User: The target is a bacterial CarD-like transcriptional regulator: MAEVVSIEEKDIAGNRQRFYVLRLLDTDHKIMVPVLNAQNIGLRKPISDKEIKEIFRILKVKEVPFDNQTWNRRYRGFMDKIKTGSVFDVAEVLRDLSRLRANKALSFGERQMLEKARGLIVKEIAVARGKSEDKVRLEIEAIFGPS
The starting minibinder is: HLNPEEAFNMFILAIKVLQKGPKDYELADALSDANDRFFAIVEHPPGSREWRRALRRFNRALAKLKRLVRERRAAQ

Here is the predicted structure of the unmutated complex.
């Protein structure tokens, strides 16, 4: 019931430490605890800088295979990737649907998947970088350019 | 009078209790209050009147947190 929102540094009694900022339950309460003291309490760790770089690499791949599979098979593939919970698989869905949108109107189901995939990626990066979701969303949208 | 490691260990223990039991808003509120008051102490020069006042408030909040943690663990 404690979710990591961000990581901050503070000086405490002349000792510089990193702190998790945690949200408790479904409240607005935020608390700070040292990262070192929290290693054994099963918190979900933010993704690393290396993982963020890999997400952006995935999003920027322009060589997307245009598969002649049926629409139903492609849609199922996207659903399966979102269900895995892998941030990298979700990034592929976000990329592929964003580029498909540039070429034709998305169906209602495809738009919902795009919004879900974007929301998941934006949240993960915002937590890891300590940035607002709005700033991260704009950064990601800039990859795919104006329509 | 201020022992940061004791405070941090109690915050961690309170989180563990919150994770194992049902949603406990009273414990969550006590944890949040004690945590906020801990960081309020460091805003003042050590030994100042403001520092001593903040420390007293923190010690009271920490004592409440310790009591709730003890009670919740005994009930588990």
């Amino acid at each position: 019931m404690a979710e990591v929102v961000s990581i901050e540094e503070k000086d405490i009694a002349g000792n510089r430490q990193r702190f998790y900022v945690l949200r408790l339950l479904d409240t607005d309460h935020k608390i700070m605890v040292p990262v070192l003291n929290a290693q054994n309490i099963g918190l979900r760790k933010p993704i690393s800088d290396k993982e963020i770089k890999e997400i952006f690499r995935i999003l920027k791949v322009k060589e997307v295979p245009f598969d002649n599979q049926t629409w139903n098979r492609r849609y199922r593939g996207f659903m399966d990737k979102i269900k895995t919970g892998s941030v990298f698989d979700v990034a592929e869905v976000l990329r592929d649907l964003s580029r498909l949108r540039a070429n034709k109107a998305l169906s209602f189901g495809e738009r919902q998947m795009l919004e879900k995939a974007r929301g998941l990626i934006v949240k993960e990066i915002a937590v890891a970088r300590g940035k607002s979701e709005d700033k991260v969303r704009l950064e990601i949208e800039a990859i795919f350019g104006p329509s | 009078h201020l022992n940061p490691e004791e405070a941090f260990n109690m915050f961690i223990l309170a989180i563990k209790v919150l994770q194992k039991g049902p949603k406990d808003y009273e414990l969550a509120d006590a944890l949040s209050d004690a945590n906020d008051r801990f960081f309020a102490i460091v805003e003042h020069p050590p030994g100042s009147r403001e520092w001593r006042r903040a420390l007293r408030r923190f010690n009271r909040a920490l004592a409440k947190l310790k009591r709730l943690v003890r009670e919740r663990r005994a009930a588990q």
Where do they meet?

Expert: Two binder helices lie against the target's strands, around I12, F19 and I31 to P34, and reach its L24 to H29 loop, N37 and I41. Every structure and outcome here is computed, and none is measured. The best design so far, initially the starting one, is the template for each mutant.

User: Take binder substitutions I12→K, K23→Y, A28→G and V42→E. I12 packs on target V33, N37, A38 and I41, K23 salt-bridges D26, A28 meets L24, and V42 grazes I12. True or false: this mutant binds less tightly than the template.

Expert: True, it is predicted to bind less tightly. K12 hydrogen-bonds to the target's N37 backbone but leaves V33 and A38, while Y23 trades the salt bridge for neighboring loop contacts. Placing charge on a greasy patch may contribute.

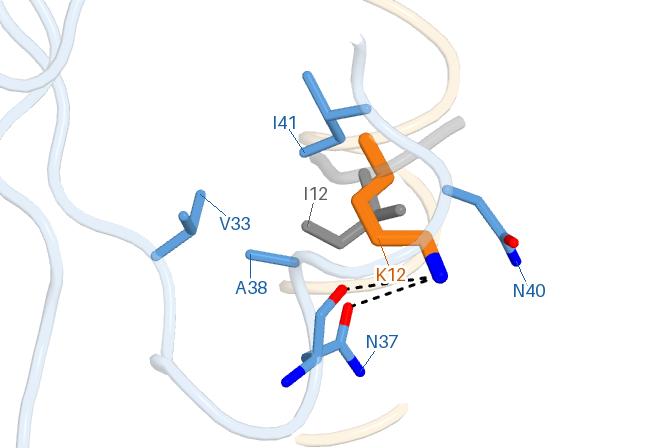
I12→K beside target V33, N37, A38 and I41, with the old side chain gray, the new orange and target residues blue. Throughout, dashed lines are the polar contacts of just the one model drawn; the discussion ignores those that don't recur across predictions.

User: K16 rests on target I41, while N35 touches I31 and M32 and hydrogen-bonds to the M32 backbone. What do K16→M and N35→F do to affinity?

Expert: They lower predicted affinity sharply, leaving no reliable binding arrangement. Phenylalanine cannot make asparagine's hydrogen bond and may crowd the strand, though K16→M could share the blame.

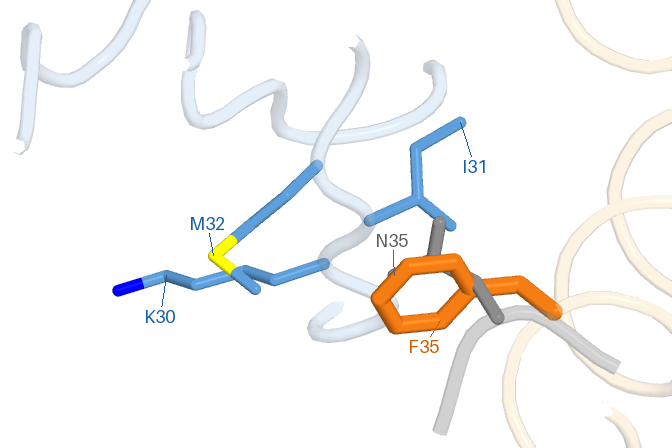
N35→F beside target K30, I31 and M32.

User: P4 touches target I12, F11 skims M32 and V33, D29 hydrogen-bonds to H29, and L31 meets L24 and I31. Will binding be less tight after P4→F, F11→M, D29→E and L31→M?

Expert: No, about equally tight in the model. M31 keeps leucine's partners, M11 settles on target I31 and V33, F4 adds A13, and E29 touches H29 without the hydrogen bond. The methionines probably preserve the hydrophobic fit.

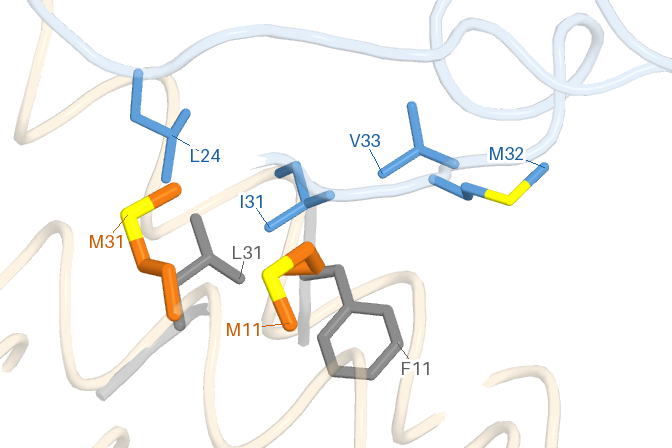
L31→M and F11→M beside target L24, I31, M32 and V33.

User: Consider E5→N, I15→K, L31→V and F39→L. E5 grazes target N37, I15 contacts I31 and I41, L31 contacts L24 and I31, and F39 covers K10, I12, F19 and M32. True or false: binding weakens.

Expert: True, it is predicted to weaken greatly, with no convincing complex. Lysine would put a charge between target isoleucines, and the smaller V31 and L39 may leave gaps.

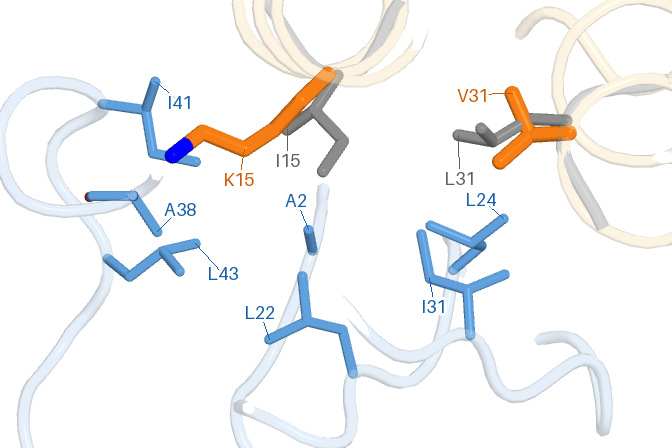
I15→K and L31→V, laid onto the template's pose, near target L24, I31 and I41.

User: F8 lies on target F19 and P34, N9 hydrogen-bonds to N37, F11 skims M32 and V33, and D24 brushes L25. How do F8→D, N9→A, F11→I and D24→K affect affinity?

Expert: Computed affinity falls steeply, and placement becomes uncertain. Replacing a ring with a charge beside target F19 is a plausible cause, as is losing the N37 hydrogen bond.

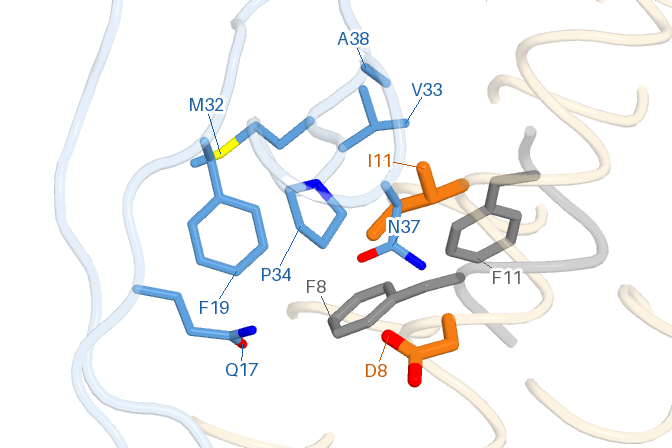
F8→D and F11→I, laid onto the template's pose, near target F19, V33 and P34.

User: K23 pairs with target D26. Only light contacts join E5 to N37, Q19 to M1, I41 and L43, and V42 to I12. Will E5→Q, Q19→F, K23→G and V42→F loosen binding?

Expert: No, predicted binding is about as tight. F19 now packs on target M1, A2 and I41, and F42 on I12 and A13. These gains may offset the lost salt bridge, or these positions may matter little.

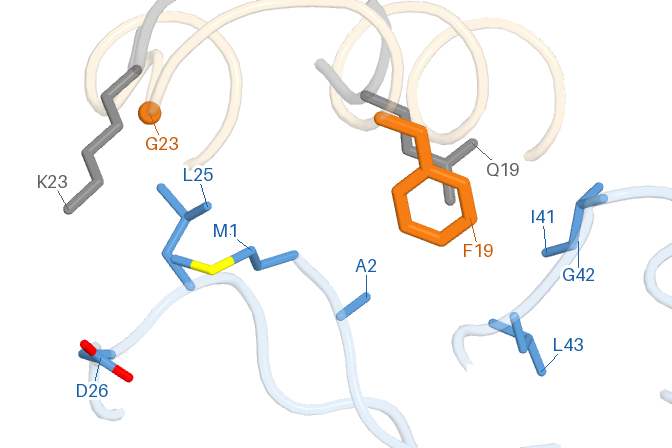
Q19→F and K23→G near target M1, A2, D26 and I41.

User: Try F8→W and S32→K, where F8 touches target F19 and P34, and S32 touches H29. True or false: this mutant binds less tightly.

Expert: False; it is predicted to bind more tightly and becomes the template. W8 keeps both partners and reaches target N37, while K32 stays on H29. The larger ring plausibly covers more surface, although either substitution could supply the gain.

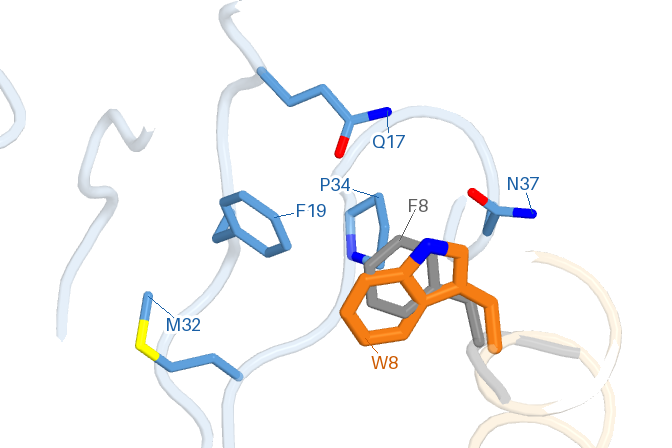
F8→W beside target F19, P34 and N37.

User: I12 contacts target V33, N37, A38 and I41, L18 grazes M1 and L24, and F39 covers K10, I12, F19 and M32. The binder's own I41 has no lasting target contact. What do I12→V, L18→Y, F39→Y and I41→T do to affinity?

Expert: They raise it in the model, so all four join W8 and K32 in the template. Y18 packs on target L24 and hydrogen-bonds to the L25 backbone. Y39 keeps I12 and M32 and bonds to the M32 backbone. V12 gives up A38, and T41 stays clear of the target. The tyrosines may help by pairing ring packing with polar anchoring, but neither is tested alone.

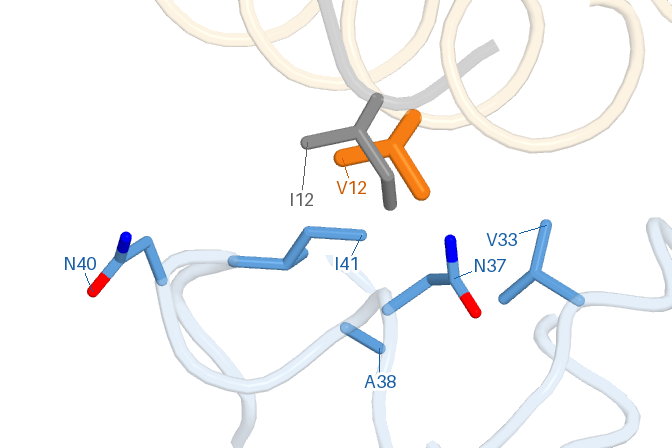
I12→V beside target V33, N37, A38 and I41.

User: Y18 holds target L24 and L25, Q19 touches M1 and bonds to the G42 backbone, K23 meets D26, and K32 meets H29. Will binding be less tight after Y18→L, Q19→F, K23→G and K32→S?

Expert: Yes, less tight by prediction. F19 spreads over target M1, A2, I41 and L43, but the backbone bonds from 18 and 19 disappear. Since Q19→F and K23→G appear in an earlier neutral mutant, the reversions at 18 and 32 are likelier suspects.

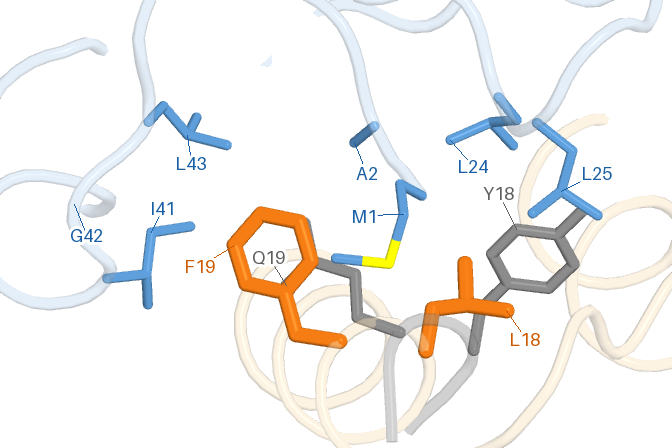
Q19→F and Y18→L near target M1, L24, L25 and G42.

User: Take Y18→F, L31→M, K32→S and N35→Q. Y18 and N35 bond to the target backbone at L25 and M32 respectively, L31 contacts L24 and I31, and K32 contacts H29. True or false: binding weakens.

Expert: True, and the predicted loss is large. F18 packs against the target but loses the L25 bond, and M31 leaves I31. Yet Q35 keeps its backbone bond and S32 gains one to H29. The missing hydroxyl may matter, but the contacts do not explain so large a drop.

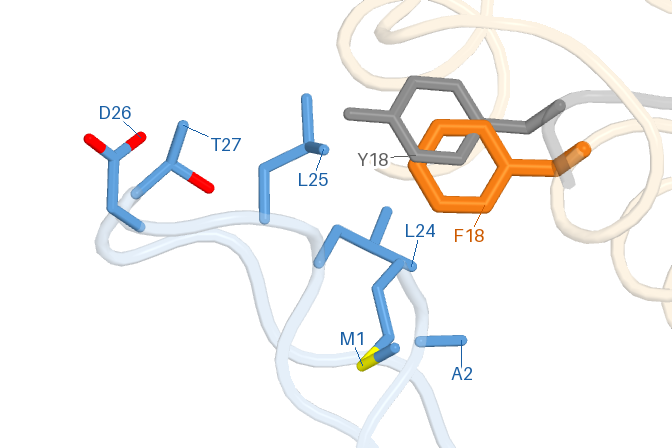
Y18→F beside target M1, A2, L24 and L25.

User: E5 hydrogen-bonds to target N37, W8 covers I12, F19 and P34, K16 meets N40 and I41, and Q19 holds M1 and G42. What happens to affinity with E5→T, W8→Y, K16→W and Q19→L?

Expert: Modelled affinity drops. Y8 loses target I12 and L19 loses the G42 bond, while T5 moves to S132 and W16 to K45 and P46. These new partners suggest that the binder shifts into a less favorable position.

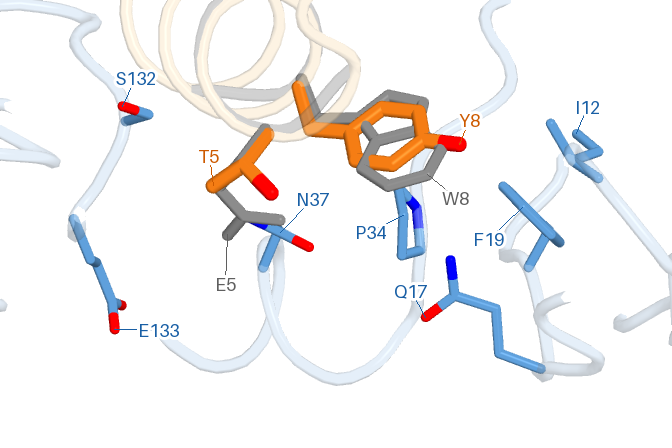
W8→Y and E5→T, with the old binder laid onto the new pose, near target F19, P34, N37 and S132.

User: I15 sits on target L24 and I41, and Q19 holds M1 and G42. Will I15→W and Q19→I loosen binding?

Expert: Yes, greatly, according to the prediction. W15 contacts target A2, L22 and L43 instead, and I19 keeps only M1. Tryptophan may be too bulky for isoleucine's place, though the lost G42 bond could add to the cost.

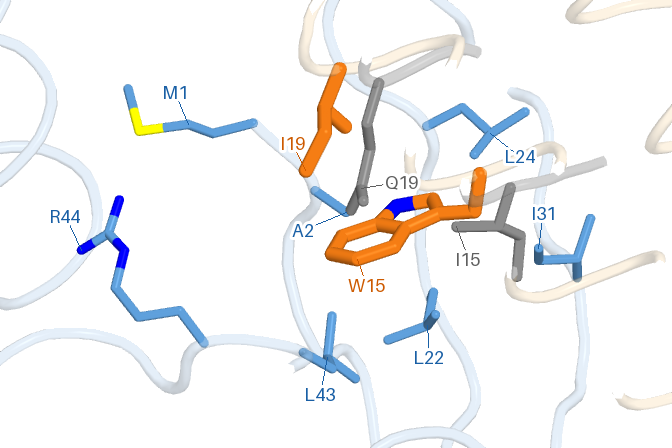
I15→W and Q19→I near target M1, A2, L22, L24 and L43.

User: Consider N9→E, Q19→E, L31→W and F38→P. N9 bonds to target N37, Q19 holds M1 and G42, L31 contacts L24 and I31, and F38 contacts I12. True or false: this mutant binds less tightly.

Expert: True; predicted binding is far weaker, with no dependable placement. Proline may disrupt the second helix, tryptophan may overfill position 31, and glutamate cannot normally donate hydrogen bonds as the amides do.

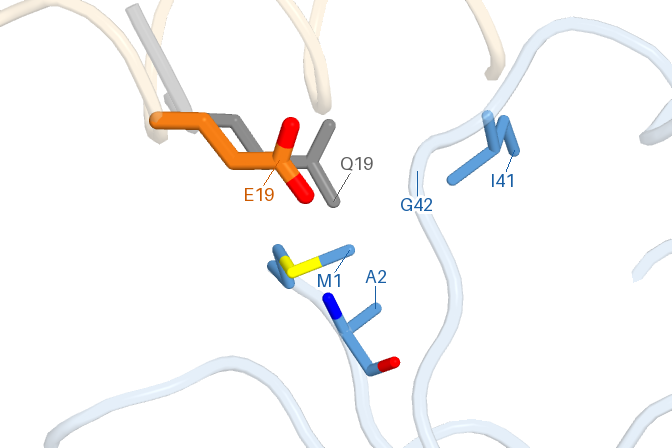
Q19→E, laid onto the template's pose, near target M1, A2, I41 and G42.

User: Y25 touches target T27, and L31 touches L24 and I31. What do Y25→N and L31→I do to affinity?

Expert: Nothing meaningful; computed affinity holds steady, and the template stays. Isoleucine keeps both of leucine's partners, while N25 makes no persistent contact. The T27 contact therefore seems dispensable.

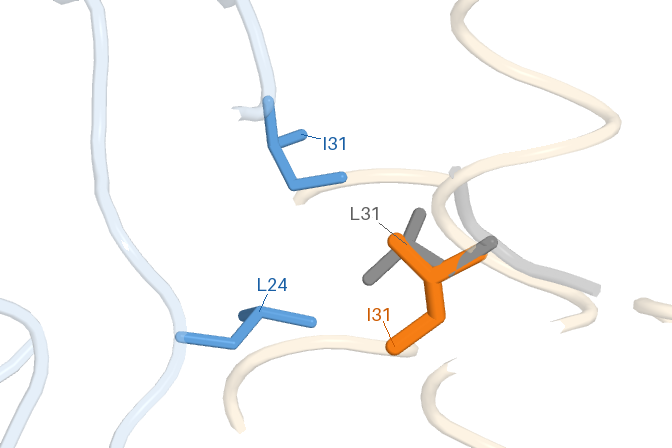
L31→I beside target L24 and I31.

User: V12 contacts target V33, N37 and I41, Y18 holds L24 and L25, Q19 holds M1 and G42, and K32 meets H29. Will binding be less tight after V12→I, Y18→L, Q19→F and K32→S?

Expert: Yes, it is expected to be less tight. Binder I12 regains target A38, but the L25 and G42 backbone bonds vanish again. Extra hydrophobic contact apparently does not compensate for the changes at 18, 19 and 32.

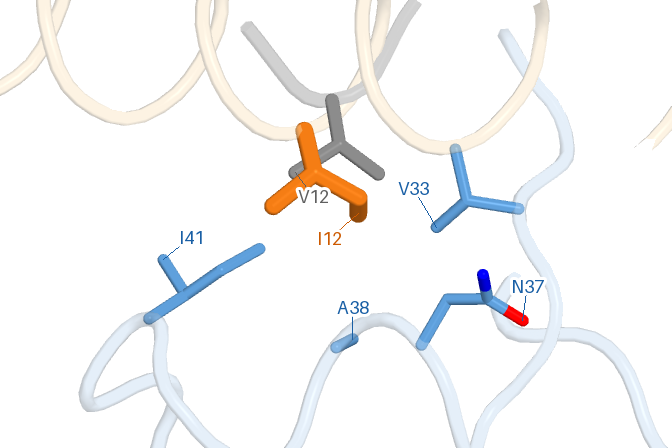
V12→I beside target V33, N37, A38 and I41.

User: Try Y18→E, K23→Q, L31→Y and K32→R. Y18 holds target L24 and L25, K23 meets D26, L31 contacts L24 and I31, and K32 meets H29. True or false: binding weakens.

Expert: True, it is predicted to weaken severely, and no credible arrangement emerges. Glutamate would replace a ring with negative charge near target L24 and D26, while Y31 may crowd its neighbors.

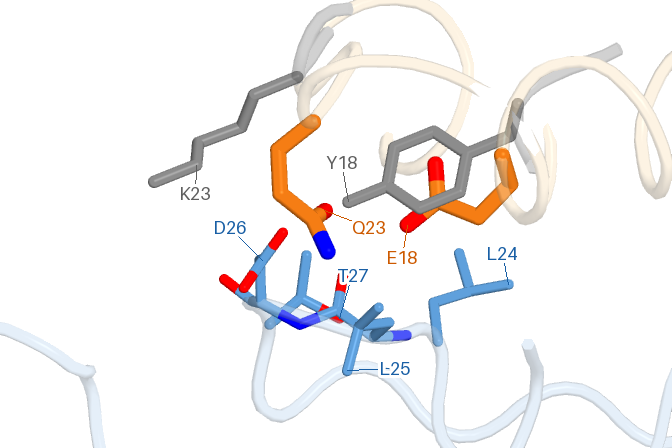
Y18→E and K23→Q, laid onto the template's pose, near target L24, L25, D26 and T27.

User: Which design is best overall?

Expert: The template carrying F8→W, I12→V, L18→Y, S32→K, F39→Y and I41→T. It is predicted to bind far better than the starting design, with a confidently modelled interface.
Its sequence is: HLNPEEAWNMFVLAIKVYQKGPKDYELADALKDANDRFYATVEHPPGSREWRRALRRFNRALAKLKRLVRERRAAQ

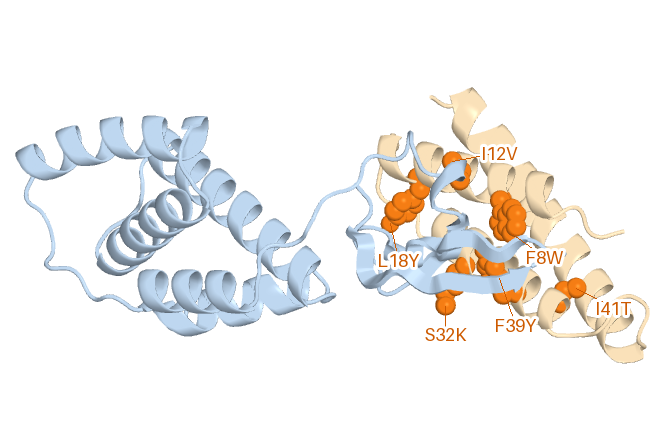
The final complex, with the target pale blue, the binder pale orange and side chains that differ from the start as orange spheres.

User: What does this target want from a binder?

Expert: The predictions favor a hydrophobic center edged with hydrogen bonds, although grouped substitutions leave individual contributions uncertain. The center uses tryptophan at binder position 8 against target I12, F19 and P34, and moderately sized aliphatic residues at 12, 15 and 31 against L24, I31, V33 and I41.

Around it, the favored design bonds to the target backbone through Y18 at L25, Q19 at G42, and N35 and Y39 at M32. Binder E5 and N9 bond to target N37, and K32 lies against H29. Position 25 appears forgiving.

The predictions argue against charge at binder positions 8, 12, 15 and 18, large rings at 15, 31 and 35, proline within the second helix, and giving up the tyrosine at 18.